Engineer: The target is a pentapeptide repeats family protein from Carnobacteriaceae.

Its sequence is: MKPIKKELPRIPKQLILADFDEIEDEAFYENCLFENCTLSNRQLDKVCFKHSRFINVTFENMTFHQLELLDVEFHKCNISNTEMIGVILHRSLLKGSKFVGCNFSEGMVLDTSFEDCFGNYSFFSYTTFKRVVFEATSLIESDFFEVKWQKLQFDQCNLDGANFMNTDLRGLDFSTSTFEKIALSFDLLKGCTINPQQSLVLVAALGVNIS

The starting design is a 73-residue minibinder: DDVRVERDGNRILVISADGEVLATARFPALEGGSDNPEGRAELDRYFRNIASLEPEKRAHYARSLGAFLEARR

The predicted pose of the binder on its target:
């Protein structure tokens, strides 16, 4: 599978240790290190994190509106069940992190990698991806309904039960990933790359009996 | 006025504007009828995420799901 060339997070070498104690609507954090802290039970509007790193951070029962994540890294974080519809995620990395049930719908994800993550049941419906890689990431029952994309890669991902209905699959390569069930639109399948076992899954999805 | 997705226990219903059930499916994490607290939590999240979509996109999603489920029957 050919690597996607994309921009990487722009993180300064010297970061200011920060926490969420004074976070409020329209908060702007730049050049921060958030380490071993938790943000819980809030609804926040127009928060921006820029040029920052999150290590072992937990978001618990969080809703963000108009969240911007610019040049950020999440390492060993748990942002599961976070609602961030319309999020902008640019030049970022999530590594060794959990985003189970997280809502990225109607968002923009650009120059971003998800590596060694757990994102089962995540919601990316109507999201735009540009130069995005999911690698070694669990995406069971994730939702990629009507996604717009340019250079999107799934490498060694678990996509079992994932939803790709109404998403153009031309040029998308599933062959290094796994699924036993997948939802997709057959009129958009032309040009998709799959492995032989996956072809049996798709033929069965058409209602063909395989014995 | 719009096709919608509704929950019925561990099933997903696609409902017409007139209230007619157009299609049904079981949520995959709850297939087999087992009561599974984790799977039910993810089903709750699924419906919350759909509800978060803009109304036109939510209805389009529901219509597309309904068509998909009918084609597989």

Where on the target does it sit?

Analyst: It lies across loops that mix aromatic residues (Tyr121, Phe123, Tyr126, Phe145) with acidic ones (Glu106, Glu141, Asp143, Glu146) and several asparagines. The binder mainly presents two helices and the loop between them. Every structure and outcome here is computed rather than measured, and may be mistaken.

Engineer: The first trial is F68L. The binder's Phe68, in helix 2, rests against the target's Met165 and Ala183. How does leucine do?

Analyst: It ranks worse than the start, which remains the current lead. Leu68 touches the same residues, but the binder's Arg72 loses its hold on the target's Ala205. The smaller side chain may support this end of the helix less well.

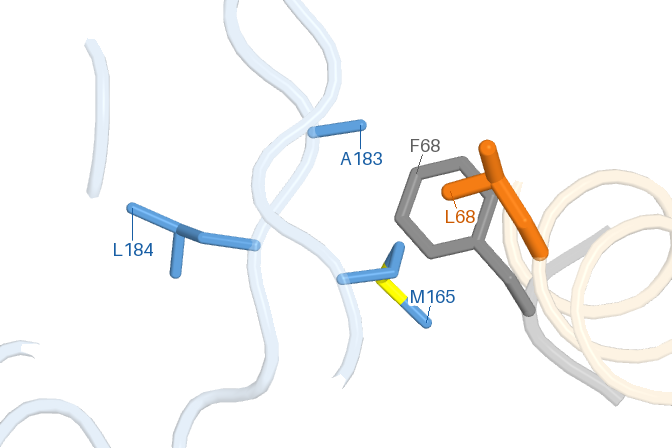
F68L is shown near the target's Met165 and Ala183, with the old side chain gray, the new one orange and target residues blue. Only one of the repeated predictions is pictured each time, with dashes for its possible hydrogen bonds; the text goes by what most predictions agree on, which may be fewer bonds.

Engineer: What about K57D? The binder's Lys57, in helix 2, forms a salt bridge with the target's Glu106, and meets Tyr126 through close contact and a backbone hydrogen bond.

Analyst: The modelled interaction gets much weaker, and the binder has no dependable placement. Aspartate puts a negative charge beside Glu106, so repulsion probably replaces attraction.

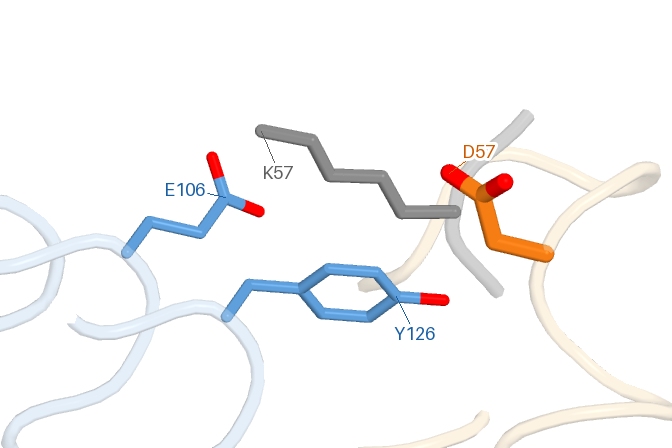
K57D is shown with the target's Glu106 and Tyr126.

Engineer: K57Y replaces that same lysine, next to Glu106 and Tyr126, with an aromatic ring. What happens?

Analyst: The design is far less likely to bind, by the model, and its position is uncertain. Tyrosine could in principle stack with Tyr126, but it is bulky and offers Glu106 no positive charge. Merely avoiding repulsion seems insufficient.

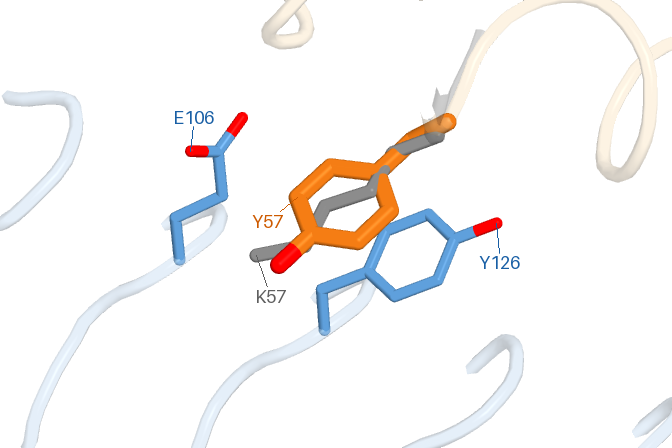
K57Y appears beside the target's Glu106 and Tyr126.

Engineer: E31Y changes a binder loop residue, Glu31, which makes a salt bridge with the target's Lys181. What does that do?

Analyst: It ranks about the same, so the swap is not kept. Tyr31 only grazes the target's Glu141, while the binder's Ala29 and Arg72 lose their contacts. The bridge to Lys181 appears dispensable, as peripheral charge pairs exposed to water often are.

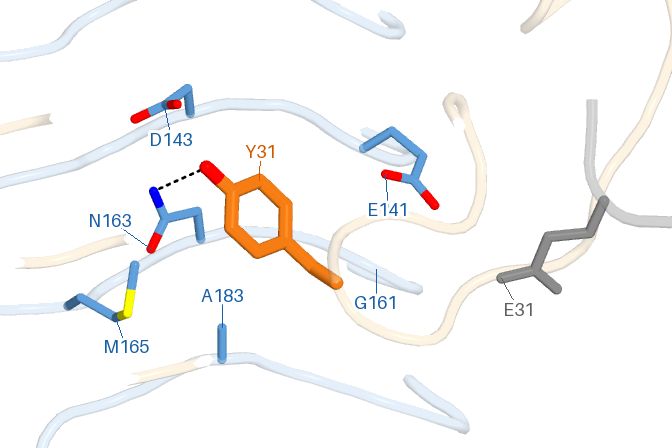
E31Y is drawn with target residues including Glu141, Asp143 and Asn163.

Engineer: And K57L, putting leucine where the binder's lysine pairs with Glu106 and leans on Tyr126?

Analyst: That is predicted to weaken binding greatly, with no reliable arrangement of the complex. Leucine keeps some of lysine's hydrocarbon character but lacks its reach and charge. Together with aspartate and tyrosine, it suggests that this position needs a positive partner for Glu106.

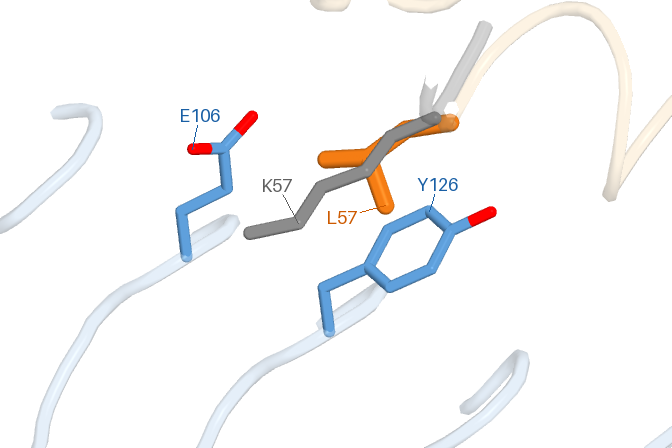
K57L is shown alongside the target's Glu106 and Tyr126.

Engineer: The binder's Tyr61, in helix 2, sits against the target's Phe123, Asp143 and Phe145 and hydrogen bonds to Asp143. How does Y61F fare?

Analyst: It ranks far worse, and the model cannot place the binder with confidence. The swap removes only the hydroxyl, which points to the bond with Asp143 as important. A ring alone probably covers that carboxylate without replacing the water it displaces.

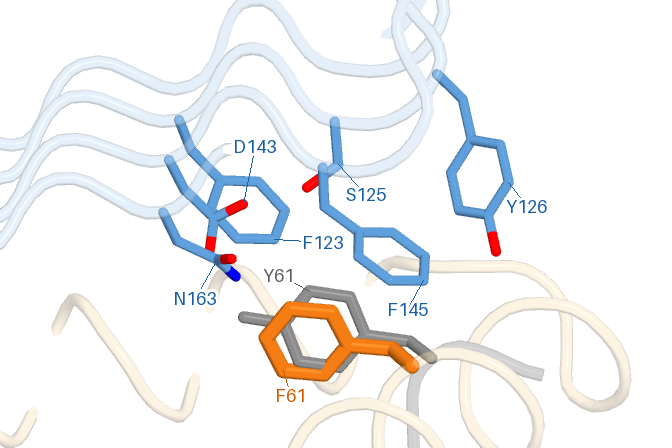
Y61F is shown among the target's Phe123, Tyr126, Asp143 and Phe145.

Engineer: N49D is in helix 1, where the binder's Asn49 hydrogen bonds to the target's Asn103 and touches Phe123. What is the prediction?

Analyst: The modelled interaction becomes far weaker, leaving the binding geometry unresolved. Aspartate has nearly the same shape, but its side chain cannot donate a hydrogen bond. It also brings negative charge to an already acidic surface, and either change could be responsible.

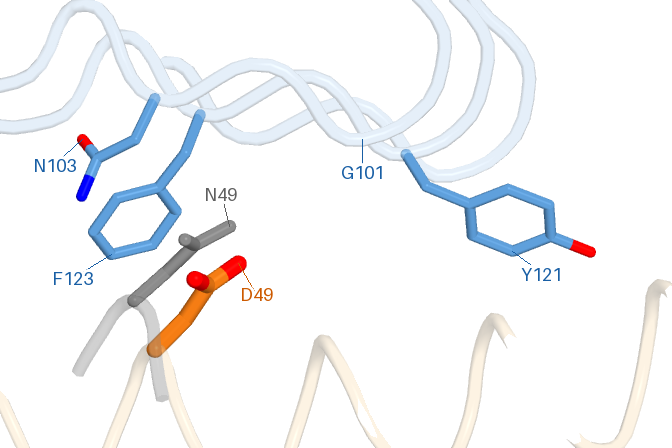
N49D is drawn near the target's Asn103, Tyr121 and Phe123.

Engineer: Glu54 lies in the binder's loop between the helices. It makes a backbone hydrogen bond to the target's Glu106 and rests against it, with their like charges close together. What does E54R do?

Analyst: It is predicted to strengthen binding, and becomes the current lead. Arg54 keeps the backbone bond and adds a salt bridge with Glu106, so turning repulsion into attraction is the likely reason. The binder also shifts. Its Arg45 now lies on the target's Tyr121 and Phe123, while its Pro28 and Ala29 lose their contacts and its Glu42 moves from Tyr121 toward the like-charged Glu141.

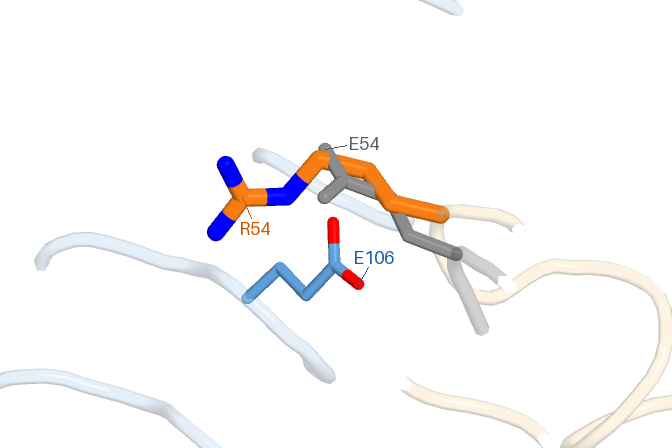
E54R is shown with the target's Glu106.

Engineer: In that lead, the binder's Lys57 touches only the target's Tyr126. How does K57R compare?

Analyst: The design is more likely to bind, by the model, and the current lead now carries both E54R and K57R. Arg57 stays against Tyr126 and restores this position's salt bridge with Glu106. Unlike the other replacements here, arginine keeps the positive charge, and its longer reach and flat guanidinium group may let it serve the acid and the ring together.

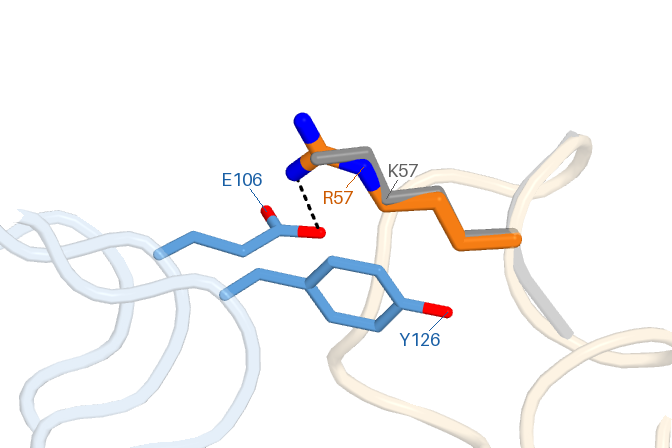
K57R appears with the target's Glu106 and Tyr126.

Engineer: R45N alters helix 1, where the binder's Arg45 lies across the target's Tyr121 and Phe123. What follows?

Analyst: It ranks far worse than the current lead. Asn45 hydrogen bonds to the target's Asn81 and the backbone of Gly101, but leaves the rings. The binder shifts, its Tyr46 losing Phe123 and its Asn49 losing a bond to Ser105. The new hydrogen bonds apparently cannot replace a long, positive side chain over an aromatic patch.

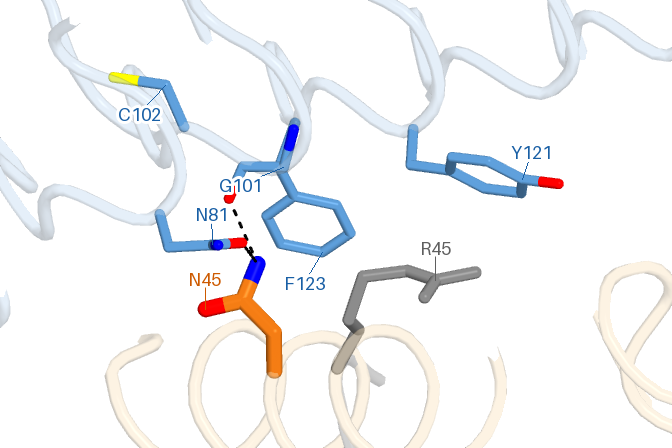
R45N is shown near the target's Asn81, Gly101, Tyr121 and Phe123.

Engineer: R45I puts a hydrophobic residue in place of that arginine on Tyr121 and Phe123. How does it do?

Analyst: Predicted binding weakens sharply. Ile45 makes no consistent contact with the target, and the binder's Ser52 and Tyr61 lose touch with Ile85 and Ser125, respectively. Isoleucine and asparagine are both short and neutral, so reach, charge or both probably matter here.

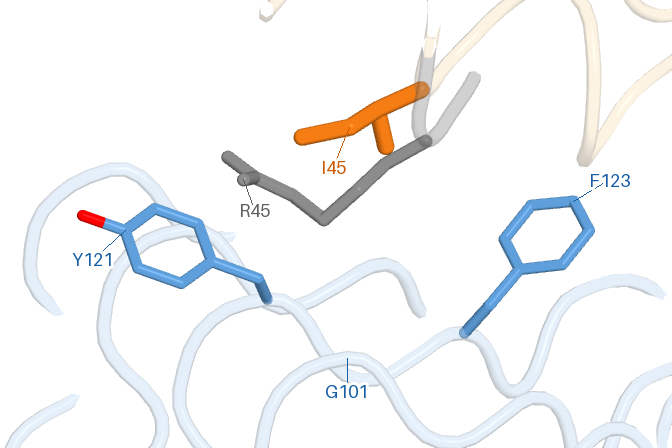
R45I is drawn with the target's Gly101, Tyr121 and Phe123.

Engineer: The binder's Leu53, in the connecting loop, nestles against the target's Glu106 and Tyr126. What about L53Q?

Analyst: By the model, it is much less likely to bind, and no trustworthy complex emerges. Glutamine is polar and more flexible, so it probably makes a poor substitute for leucine's compact hydrophobic surface against Tyr126.

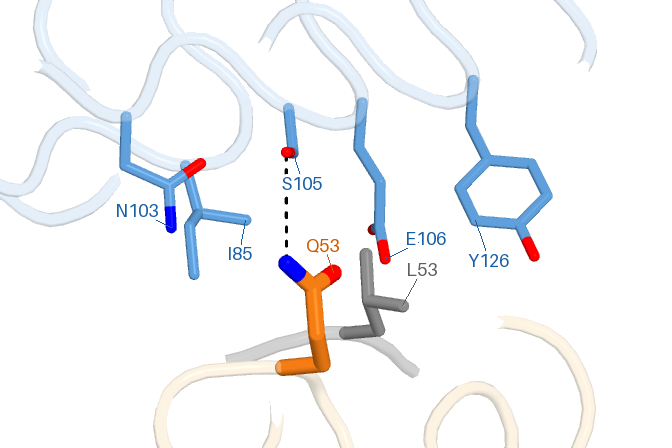
L53Q is shown beside the target's Ser105, Glu106 and Tyr126.

Engineer: L53M exchanges the same leucine, against Glu106 and Tyr126, for another hydrophobic residue. What is the result?

Analyst: The modelled interaction gets far weaker. Met53 touches the target's Phe123 instead, and the binder shifts. Its Arg45 leaves the aromatic rings for Asn81, its Asn49 loses Ser105, and a regained bridge from Glu31 to Lys181 does not compensate. Since neither glutamine nor methionine serves, leucine's branched shape seems to matter beyond hydrophobicity alone.

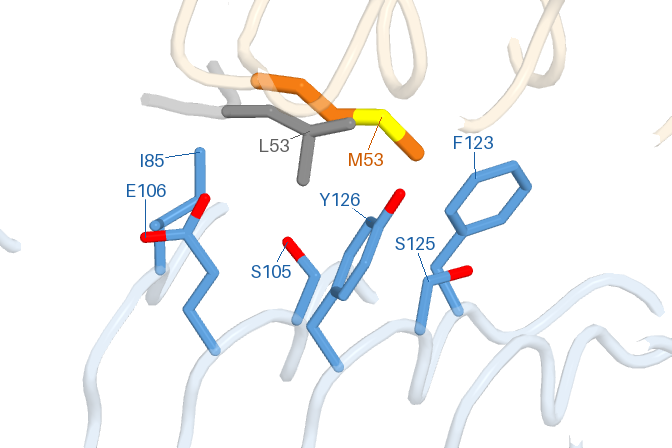
L53M is drawn among the target's Glu106, Phe123 and Tyr126.

Engineer: In the current lead, the binder's Tyr61 contacts the target's Ser125, Tyr126, Asp143 and Phe145, still hydrogen bonding to Asp143. How does Y61W compare?

Analyst: It ranks much worse, with the binder's placement in doubt. Tryptophan can donate a hydrogen bond, but from a different position on a larger ring system. As with phenylalanine, the likely problem is the absence of a donor placed just right for Asp143, perhaps with crowding added.

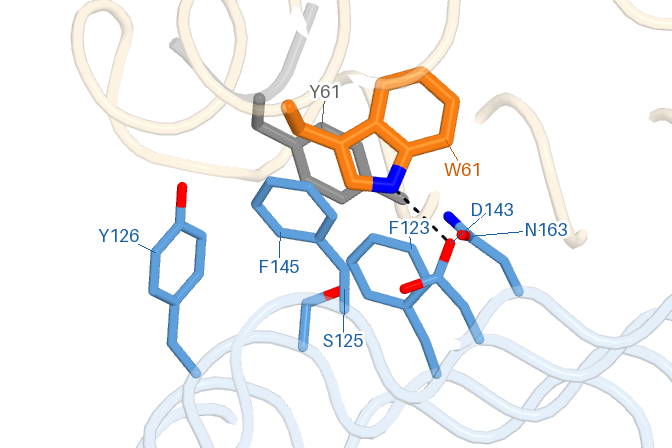
Y61W is shown with the target's Ser125, Tyr126, Asp143 and Phe145.

Engineer: The binder's Phe68 now rests on the target's Asn163 and Ala183. What does F68R do?

Analyst: The swap is predicted to strengthen binding and is carried forward. Arg68 keeps those contacts and adds a salt bridge with the target's Asp143. Its long chain probably supplies the contact surface while its tip reaches an acid that neither phenylalanine nor leucine can pair with.

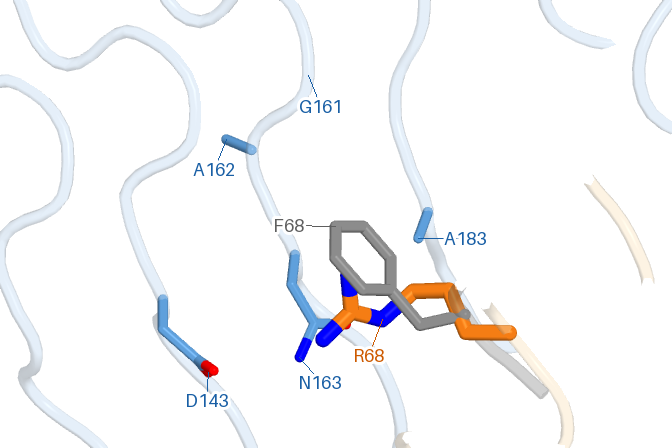
F68R appears near the target's Asp143, Asn163 and Ala183.

Engineer: Which design is best overall?

Analyst: The one combining E54R, K57R and F68R. It ranks far better than the start, and its predicted interface is confident.

Its sequence is: DDVRVERDGNRILVISADGEVLATARFPALEGGSDNPEGRAELDRYFRNIASLRPERRAHYARSLGARLEARR

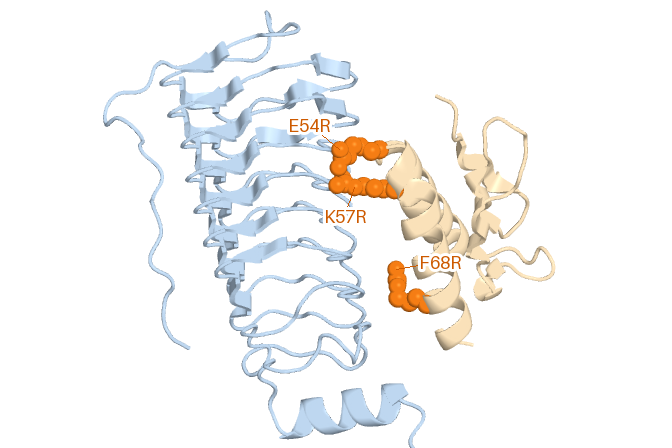
The whole final complex is shown with the target pale blue, the binder pale orange and the side chains that differ from the start as orange spheres.

Engineer: What does this target want from a binder?

Analyst: The predictions favor long, positive side chains facing its acids, with arginine at binder positions 54 and 57 near Glu106 and at 68 near Asp143. In the final model, Arg57 holds the salt bridge to Glu106 while Arg54 keeps its backbone bond, so part of the benefit at 54 may simply be the removal of a negative charge.

They also favor keeping the binder's Arg45 over Tyr121 and Phe123, Asn49 bonded to Asn103 and Ser105, Leu53 against Tyr126, and Tyr61 with its hydroxyl on Asp143. The binder's Ser52, His60 and Ser64 contribute contacts too, but are untested, while position 31 appears tolerant.

The things to avoid are negative charge at 49, 54 or 57, neutral replacements at 57, short neutral residues at 45, and leucine at 68. At 53 and 61, even close chemical relatives are predicted to weaken binding greatly.